# Minibinder variants against a DUF86 domain-containing protein

A tryptophan on a helix is the most distinctive residue of this site on a DUF86 domain-containing protein from Bacteroidota. The rest of the site is also largely helical, mixing hydrophobic side chains with asparagines, lysines and glutamates.

Target sequence: MQRKLLKYILDIESVIEEIESIKKKTQNDFNLFSEDIIFQRAVERDLEIIGEAIRKMIEINPEIQITASKNIIGLRNIISHAYDSVEPEMLWGIIQKNIPVLADEIRKLKAG

Starting minibinder, 78 residues: GLDAAYEKLKAAVENIGSLSLEELRAIYEELQPVMPELFKEVYESEEPMSAEDYRKYFRSYGLLMIIEQRLRELEARQ

Folding the sequences together gives this model.
């Protein structure tokens, strides 16, 4: 595996661990998540990092198998352009649905 | 379509404290299986998906998860 590709995989793993820590600290409860702008801002930044890392990985290897990539890259673009309108509901949906799928795919890429 | 699902989810969450277990379950069971199909429909459109449509989709899924959380809370009380 190319050294740059592994770097982005490890970056994504680290950021996913932070997102899982945020879920745990908020007791997997949307109300606690929505009341704390610090957690919301951290997730926004985490998702931007993930989206950019995925884009760079695809640049290195266009045949890479990340099924969530269109959703995550599209999301990064929305966050970057709609800074003042990212709702906690939107962030919540992404960390509950999309992030676990990405985590599984990244684990498979690292092993393979 | 996506607009109709989004508005229904939004209204449900806006009134979530007054909805019964039965009402929440009905909404969840109606909309949960539809969300993957709505994304596929919007994604495969001849026109590029707008930023607004991406936002509605992601927010709609988040609203559905909020309903699921409330549903599970009420079930745990029984």
């Amino acid at each position: 595996m190319q050294r740059k590709l592994l770097k982005y995989i490890l970056d994504i793993e680290s950021v996913i661990e932070e997102i899982e820590s945020i879920k745990k600290k908020t007791q997997n409860d949307f109300n606690l998540f929505s009341e704390d702008i610090i957690f919301q801002r951290a997730v926004e930044r985490d998702l931007e990092i993930i989206g950019e890392a995925i884009r760079k990985m695809i640049e290195i290897n266009p045949e890479i198998q990340i099924t969530a990539s269109k959703n995550i890259i599209g999301l990064r673009n929305i966050i970057s352009h709609a800074y003042d309108s990212v709702e906690p509901e939107m962030l919540w949906g992404i960390i509950q649905k999309n992030i676990p799928v990405l985590a599984d795919e990244i684990r498979k890429l690292k092993a393979g | 379509g996506l607009d109709a699902a989004y508005e229904k989810l939004k209204a449900a969450v806006e009134n979530i404290g007054s909805l019964s277990l039965e009402e929440l379950r009905a909404i969840y069971e109606e909309l949960q299986p539809v969300m993957p199909e709505l994304f596929k429909e919007v994604y495969e459109s001849e026109e590029p998906m707008s930023a607004e449509d991406y936002r509605k989709y992601f927010r709609s899924y988040g609203l559905l998860m909020i309903i699921e959380q409330r549903l599970r809370e009420l079930e745990a009380r029984q």

The starting binder met the target mainly through helix 3, with support from helix 2. Each mutant was made from and compared with the parent sequence, meaning the best design up to that point. All structures and effects on binding were computed by a predictive model, and none was measured.

## 1. I66K

Given I66K, the model expected diminished binding. In the parent sequence, Ile66 on helix 3 rested against the target's Phe30 and Glu89, whereas the mutant could not be placed with confidence. Lysine might have paired with the glutamate, but a charge beside the phenyl ring probably cost more than such a pair could return.

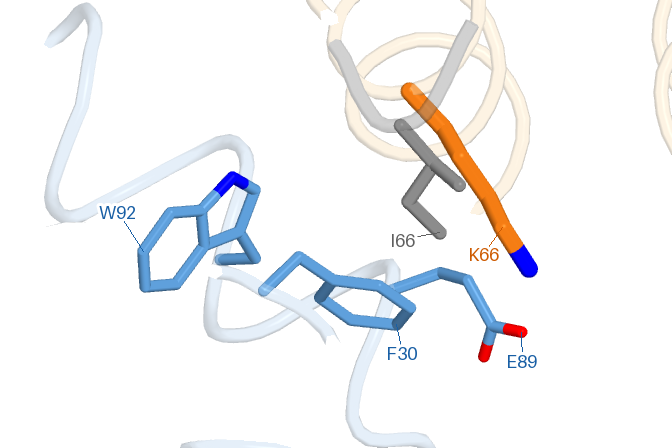
I66K near the target's Phe30, Glu89 and Trp92, with the old side chain in gray, the new one in orange and target residues in blue. Only one of the repeated predictions is pictured each time, with dashes for its possible hydrogen bonds; the text follows the consensus of the predictions, so the two can differ.

## 2. L63F

All told, the L63F mutant was predicted to bind more strongly, and it became the parent sequence. Both leucine and phenylalanine at this helix 3 position lay against the target's Glu89, and the binder's Arg59 gained a contact with the target's Met90. The broader ring may have covered the glutamate's carbon chain better and settled the neighboring helical turn.

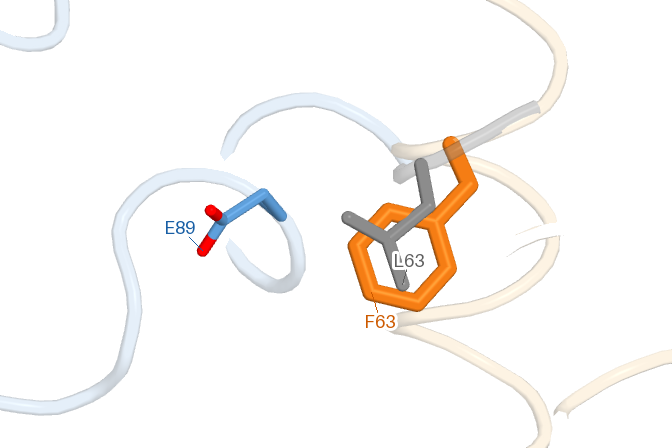
L63F beside the target's Glu89.

## 3. F58I

The F58I mutant looked like a large step backward in predicted binding. Phe58, on binder helix 3, had nestled among the target's Asn71, Leu75, Met90 and Ile94. With isoleucine there, no reliable binding arrangement emerged. The shorter, branched side chain probably could not fill this mostly hydrophobic patch as the ring had.

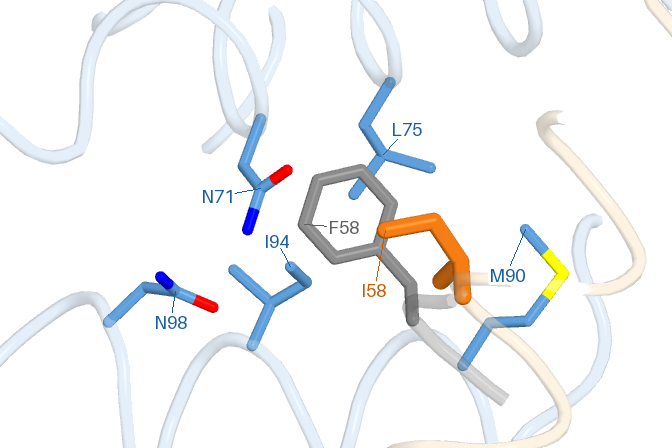
F58I among the target's Asn71, Leu75, Met90 and Ile94.

## 4. Y54F+Y61R+G62P

The computed outcome of Y54F+Y61R+G62P was a large loss of binding. On helix 3, Tyr54 had touched the target's Gly74 and Ile78, Tyr61 had leaned on its Lys97, and Gly62 had grazed its Glu89, Trp92 and Gly93. The mutant's placement was uncertain. Proline could have distorted the helix, arginine could have repelled Lys97, and the lost hydroxyl could have mattered, but these effects were not separated.

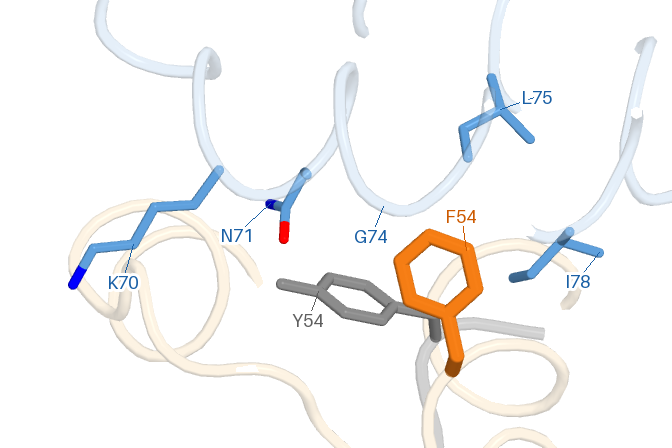
Y54F, with the mutant laid onto the parent's pose, near the target's Asn71, Gly74 and Ile78.

## 5. I66F

Once I66F was introduced, the modelled interaction weakened sharply. The binder's Ile66 had fitted against the target's Phe30 and Glu89, and the model found no convincing complex with a ring in its place. Since lysine had also fared worse, size and shape seemed to matter here along with hydrophobicity.

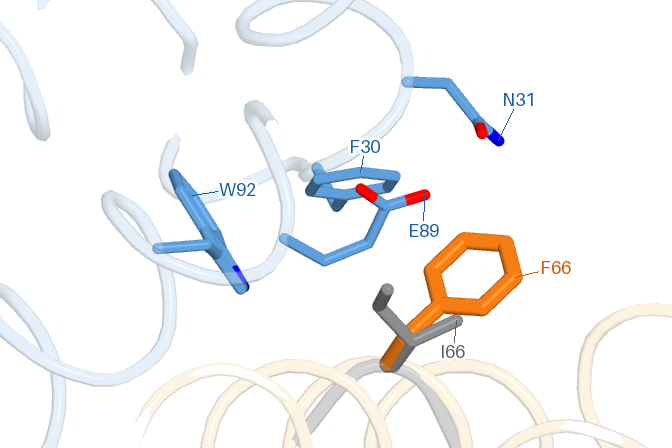
I66F, overlaid on the parent's pose, near the target's Phe30, Asn31, Glu89 and Trp92.

## 6. A51L

Given A51L, the model expected essentially unaltered binding, and the mutation was not kept. Ala51 on helix 3 had only brushed the target's Ile78, while leucine made fuller contact with it. The added contact may have been too peripheral to count for much.

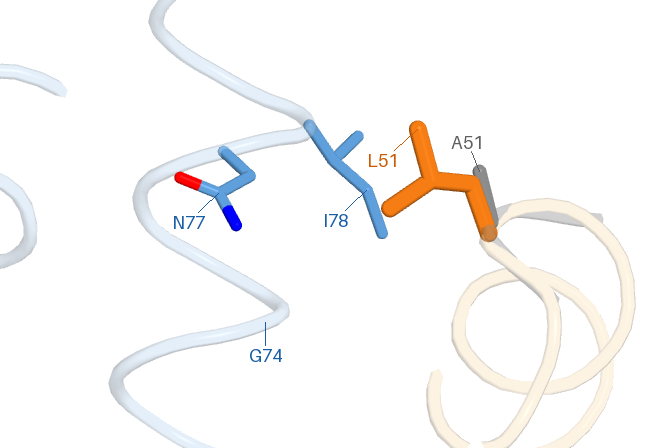
A51L beside the target's Gly74, Asn77 and Ile78.

## 7. G62Y

All told, the G62Y mutant was predicted to bind far more weakly. Gly62 on helix 3 had sat just within reach of the target's Glu89, Trp92 and Gly93, and tyrosine left the binder without a dependable position. Glycine probably allowed the two helices to approach closely, leaving no room for a ring.

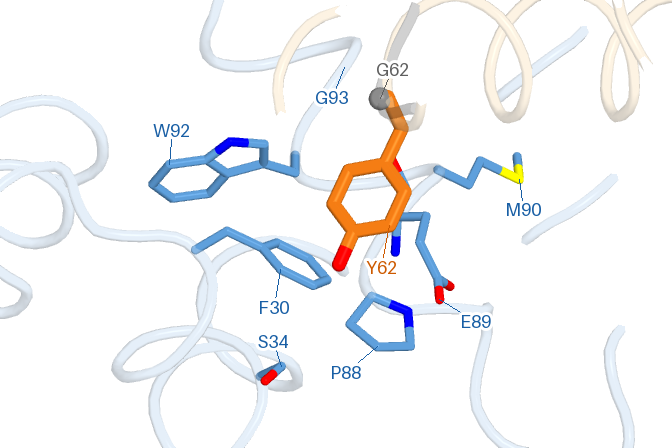
G62Y, overlaid on the parent's pose, with target residues including Glu89, Met90, Trp92 and Gly93.

## 8. V42F

The V42F mutant looked like a wash in the predictions and was not carried forward. Val42 on helix 2 had made glancing contact with the target's Asn71, and phenylalanine made no consistent contact at all. The extra bulk was apparently accommodated away from the target.

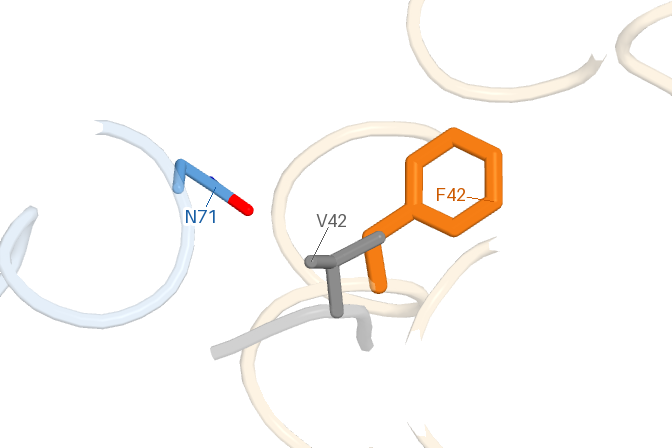
V42F near the target's Asn71.

## 9. F58S

The predicted outcome of F58S was a severe loss of binding. Serine replaced the binder ring that had contacted the target's Asn71, Leu75, Met90 and Ile94, and the model could not settle on a complex. A small polar group would leave that patch uncovered, which together with F58I suggested a need for a large hydrophobic ring.

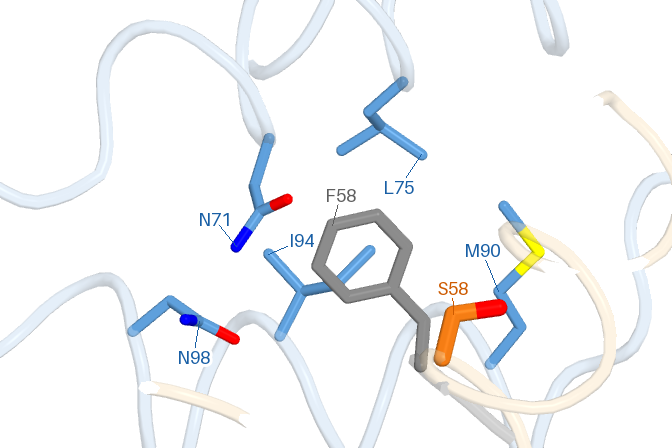
F58S, overlaid on the parent's pose, among the target's Asn71, Leu75, Met90 and Ile94.

## 10. Y54H

Once Y54H was introduced, the computed interaction weakened. The binder's Tyr54 had lain over the target's Gly74 and Ile78, but the mutant's geometry was too uncertain to assign contacts. Glycine leaves a shallow hollow on a helix, and the smaller, more polar histidine may have covered it less well.

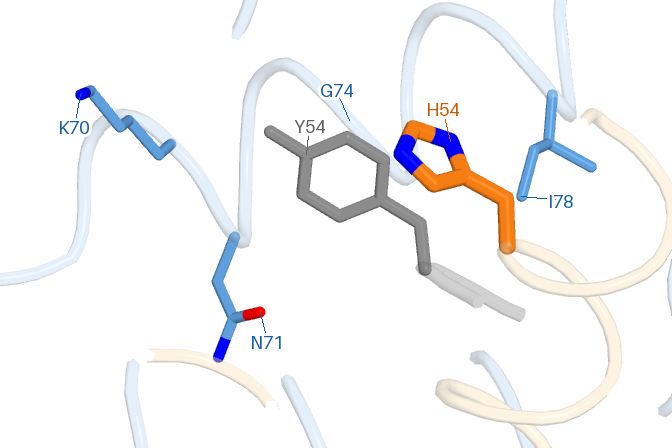
Y54H near the target's Lys70, Asn71, Gly74 and Ile78.

## 11. F63A+I66N+Q69V

Given F63A+I66N+Q69V, the model expected greatly diminished binding. Along helix 3, Phe63 had contacted the target's Glu89, Ile66 had met its Phe30 and Glu89, and Gln69 had hydrogen-bonded to its Asp29 and the backbone of Phe30. No trustworthy complex was obtained for the mutant. Removing nonpolar surface and hydrogen-bonding groups together probably undermined this stretch, though no single mutation could be blamed.

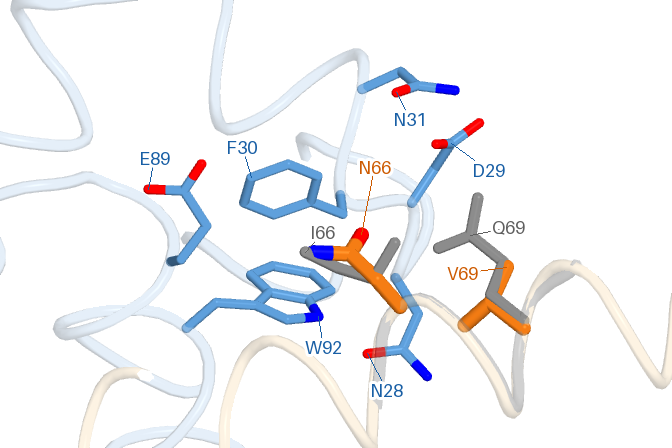
Q69V and I66N, overlaid on the parent's pose, near the target's Asp29, Phe30, Glu89 and Trp92.

## 12. F39Y

All told, the F39Y mutant was predicted to bind more tightly, and it became the parent sequence. Phe39 on helix 2 had touched the target's Asn71, and tyrosine reached Lys70 as well. The binder's Tyr43 gained contact with Asn71, hydrogen-bonding to it and to the Lys70 backbone. Meanwhile, the binder's Ile66 lost the target's Glu89, and its Gln69 lost Asp29. The hydroxyl may have suited this polar edge and shifted the binder toward it.

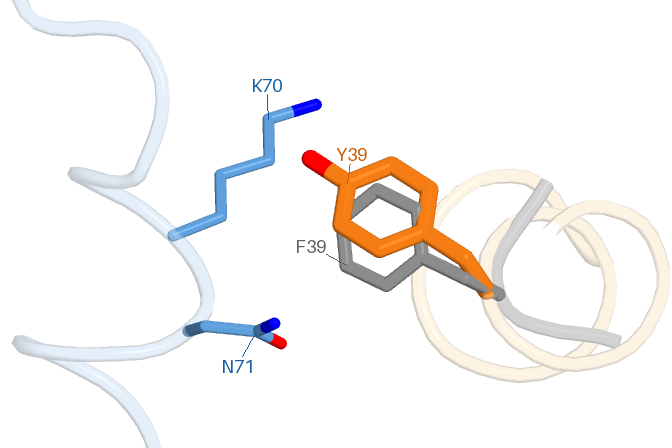
F39Y beside the target's Lys70 and Asn71, with the old binder laid onto the new pose.

## 13. E37G

The E37G mutant looked like a major setback for predicted binding. Neither residue at this helix 2 position stayed in touch with the target. The binder's Tyr43 and Tyr57 lost hydrogen bonds to the target's Asn71, and Phe58 lost contact with its Gly74, although Ile66 and Gln69 recovered their earlier partners. Glycine may have loosened the helix, an indirect effect that the contacts could not confirm.

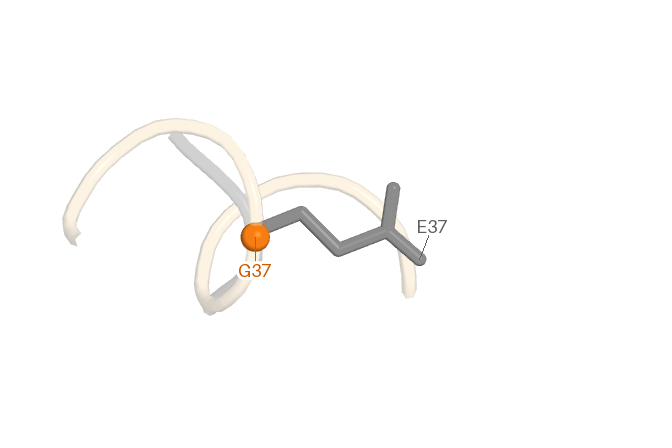
E37G, with the old binder laid onto the new pose and no target residue close enough to draw.

## 14. R77A

The modelled outcome of R77A was a large loss of binding. Neither arginine nor alanine at the end of helix 3 made lasting target contact. The binder's Tyr57 lost the target's Asn71 and Phe58 lost its Gly74, while the Tyr43 backbone, Ile66 and Gln69 gained interactions with the target's Lys70, Glu89 and Asp29, respectively. These exchanges did not explain the size of the loss.

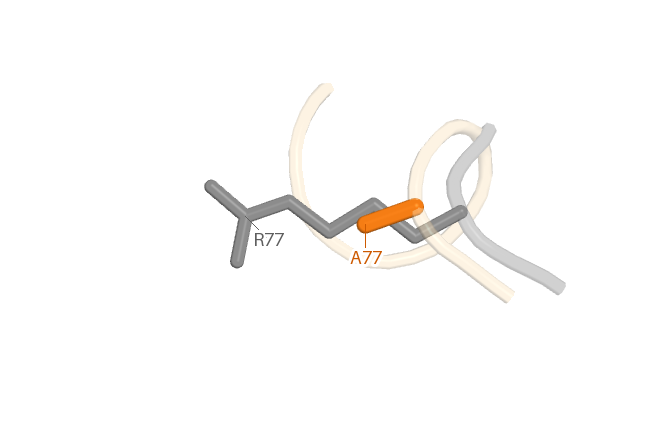
R77A, with the old binder laid onto the new pose and no target residue within drawing range.

## 15. V34K+E46A+A51D

Once V34K+E46A+A51D was introduced, the predicted interaction strengthened, and all three mutations entered the parent sequence. They lay in helix 2, a loop and helix 3, respectively, and none touched the target consistently before or after. The binder's Gln69 gave up a hydrogen bond to the backbone of the target's Asn28, settled against Trp92, and hydrogen-bonded to Trp92 and Gln96. The benefit was presumably indirect and could not be assigned to one mutation.

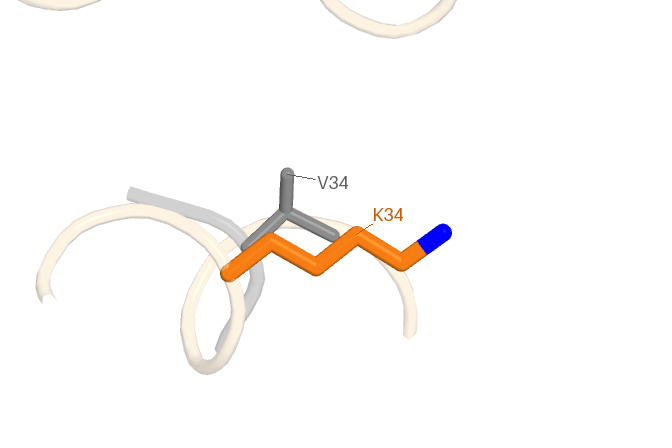
V34K, with no target residue near enough to show.

## 16. R55E+R59E+Q69V

Given R55E+R59E+Q69V, the model expected much poorer binding. On helix 3, Arg55 had rested on the target's Met90, while Arg59 had lain across its Glu87, Glu89 and Met90 and formed a salt bridge with Glu89. Gln69 had bonded to the target's Trp92 and Gln96. The mutant could not be positioned reliably. The new glutamates were probably repelled by the acidic patch, and valine could not replace the amide's hydrogen bonds, but the share of each mutation was unknown.

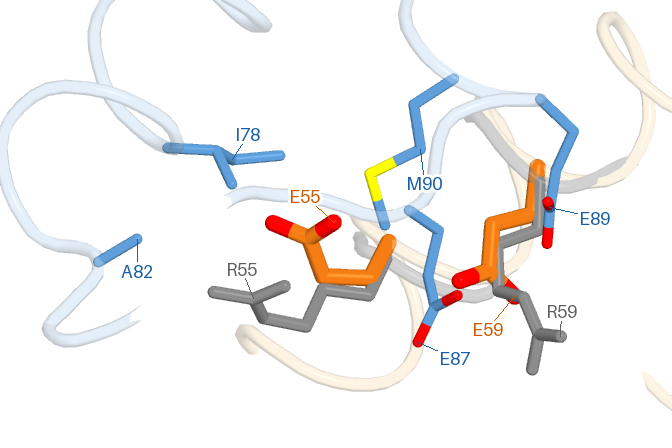
R59E and R55E, overlaid on the parent's pose, near the target's Ile78, Glu87, Glu89 and Met90.

## The best design

The top-ranked design carried V34K+F39Y+E46A+A51D+L63F. It was predicted to bind far better than the start, and its interface was modelled with confidence.

Final sequence: GLDAAYEKLKAAVENIGSLSLEELRAIYEELQPKMPELYKEVYESAEPMSDEDYRKYFRSYGFLMIIEQRLRELEARQ

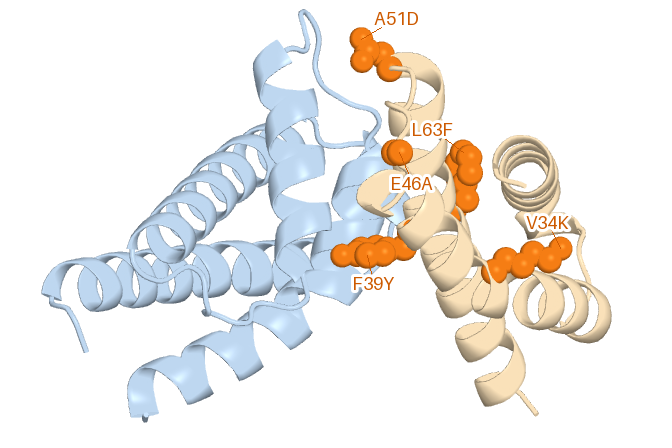
The final complex, with the target in pale blue, the binder in pale orange and side chains that differ from the start as orange spheres.

## What this target wants from a binder

The predictions favored an aromatic core on helix 3, with Phe58 against the target's Leu75, Ile78, Met90 and Ile94, and Tyr54 over its Ile78. Further along the binder, they preferred glycine at 62 where the helices drew close, phenylalanine over leucine at 63, and isoleucine at 66 against the target's Phe30.

Around that core, the favored design matched polar groups to polar surface. The binder's Tyr39, Tyr43 and Tyr57 lined the target's Lys70 and Asn71. Binder Arg55 and Arg59 met the target's Met90 and nearby glutamates, Tyr61 bonded to its Asn98, and Gln69 joined Met65 at its Trp92 and Gln96. Of these, only position 39 was tested alone.

The predictions argued against shrinking the rings at binder positions 54 and 58, adding bulk at 62, or placing lysine or phenylalanine at 66. Evidence against proline at 62 and acids at 55 and 59 came only from combined mutations. The model also favored keeping the binder's Glu37 and Arg77, even though neither made steady contact with the target.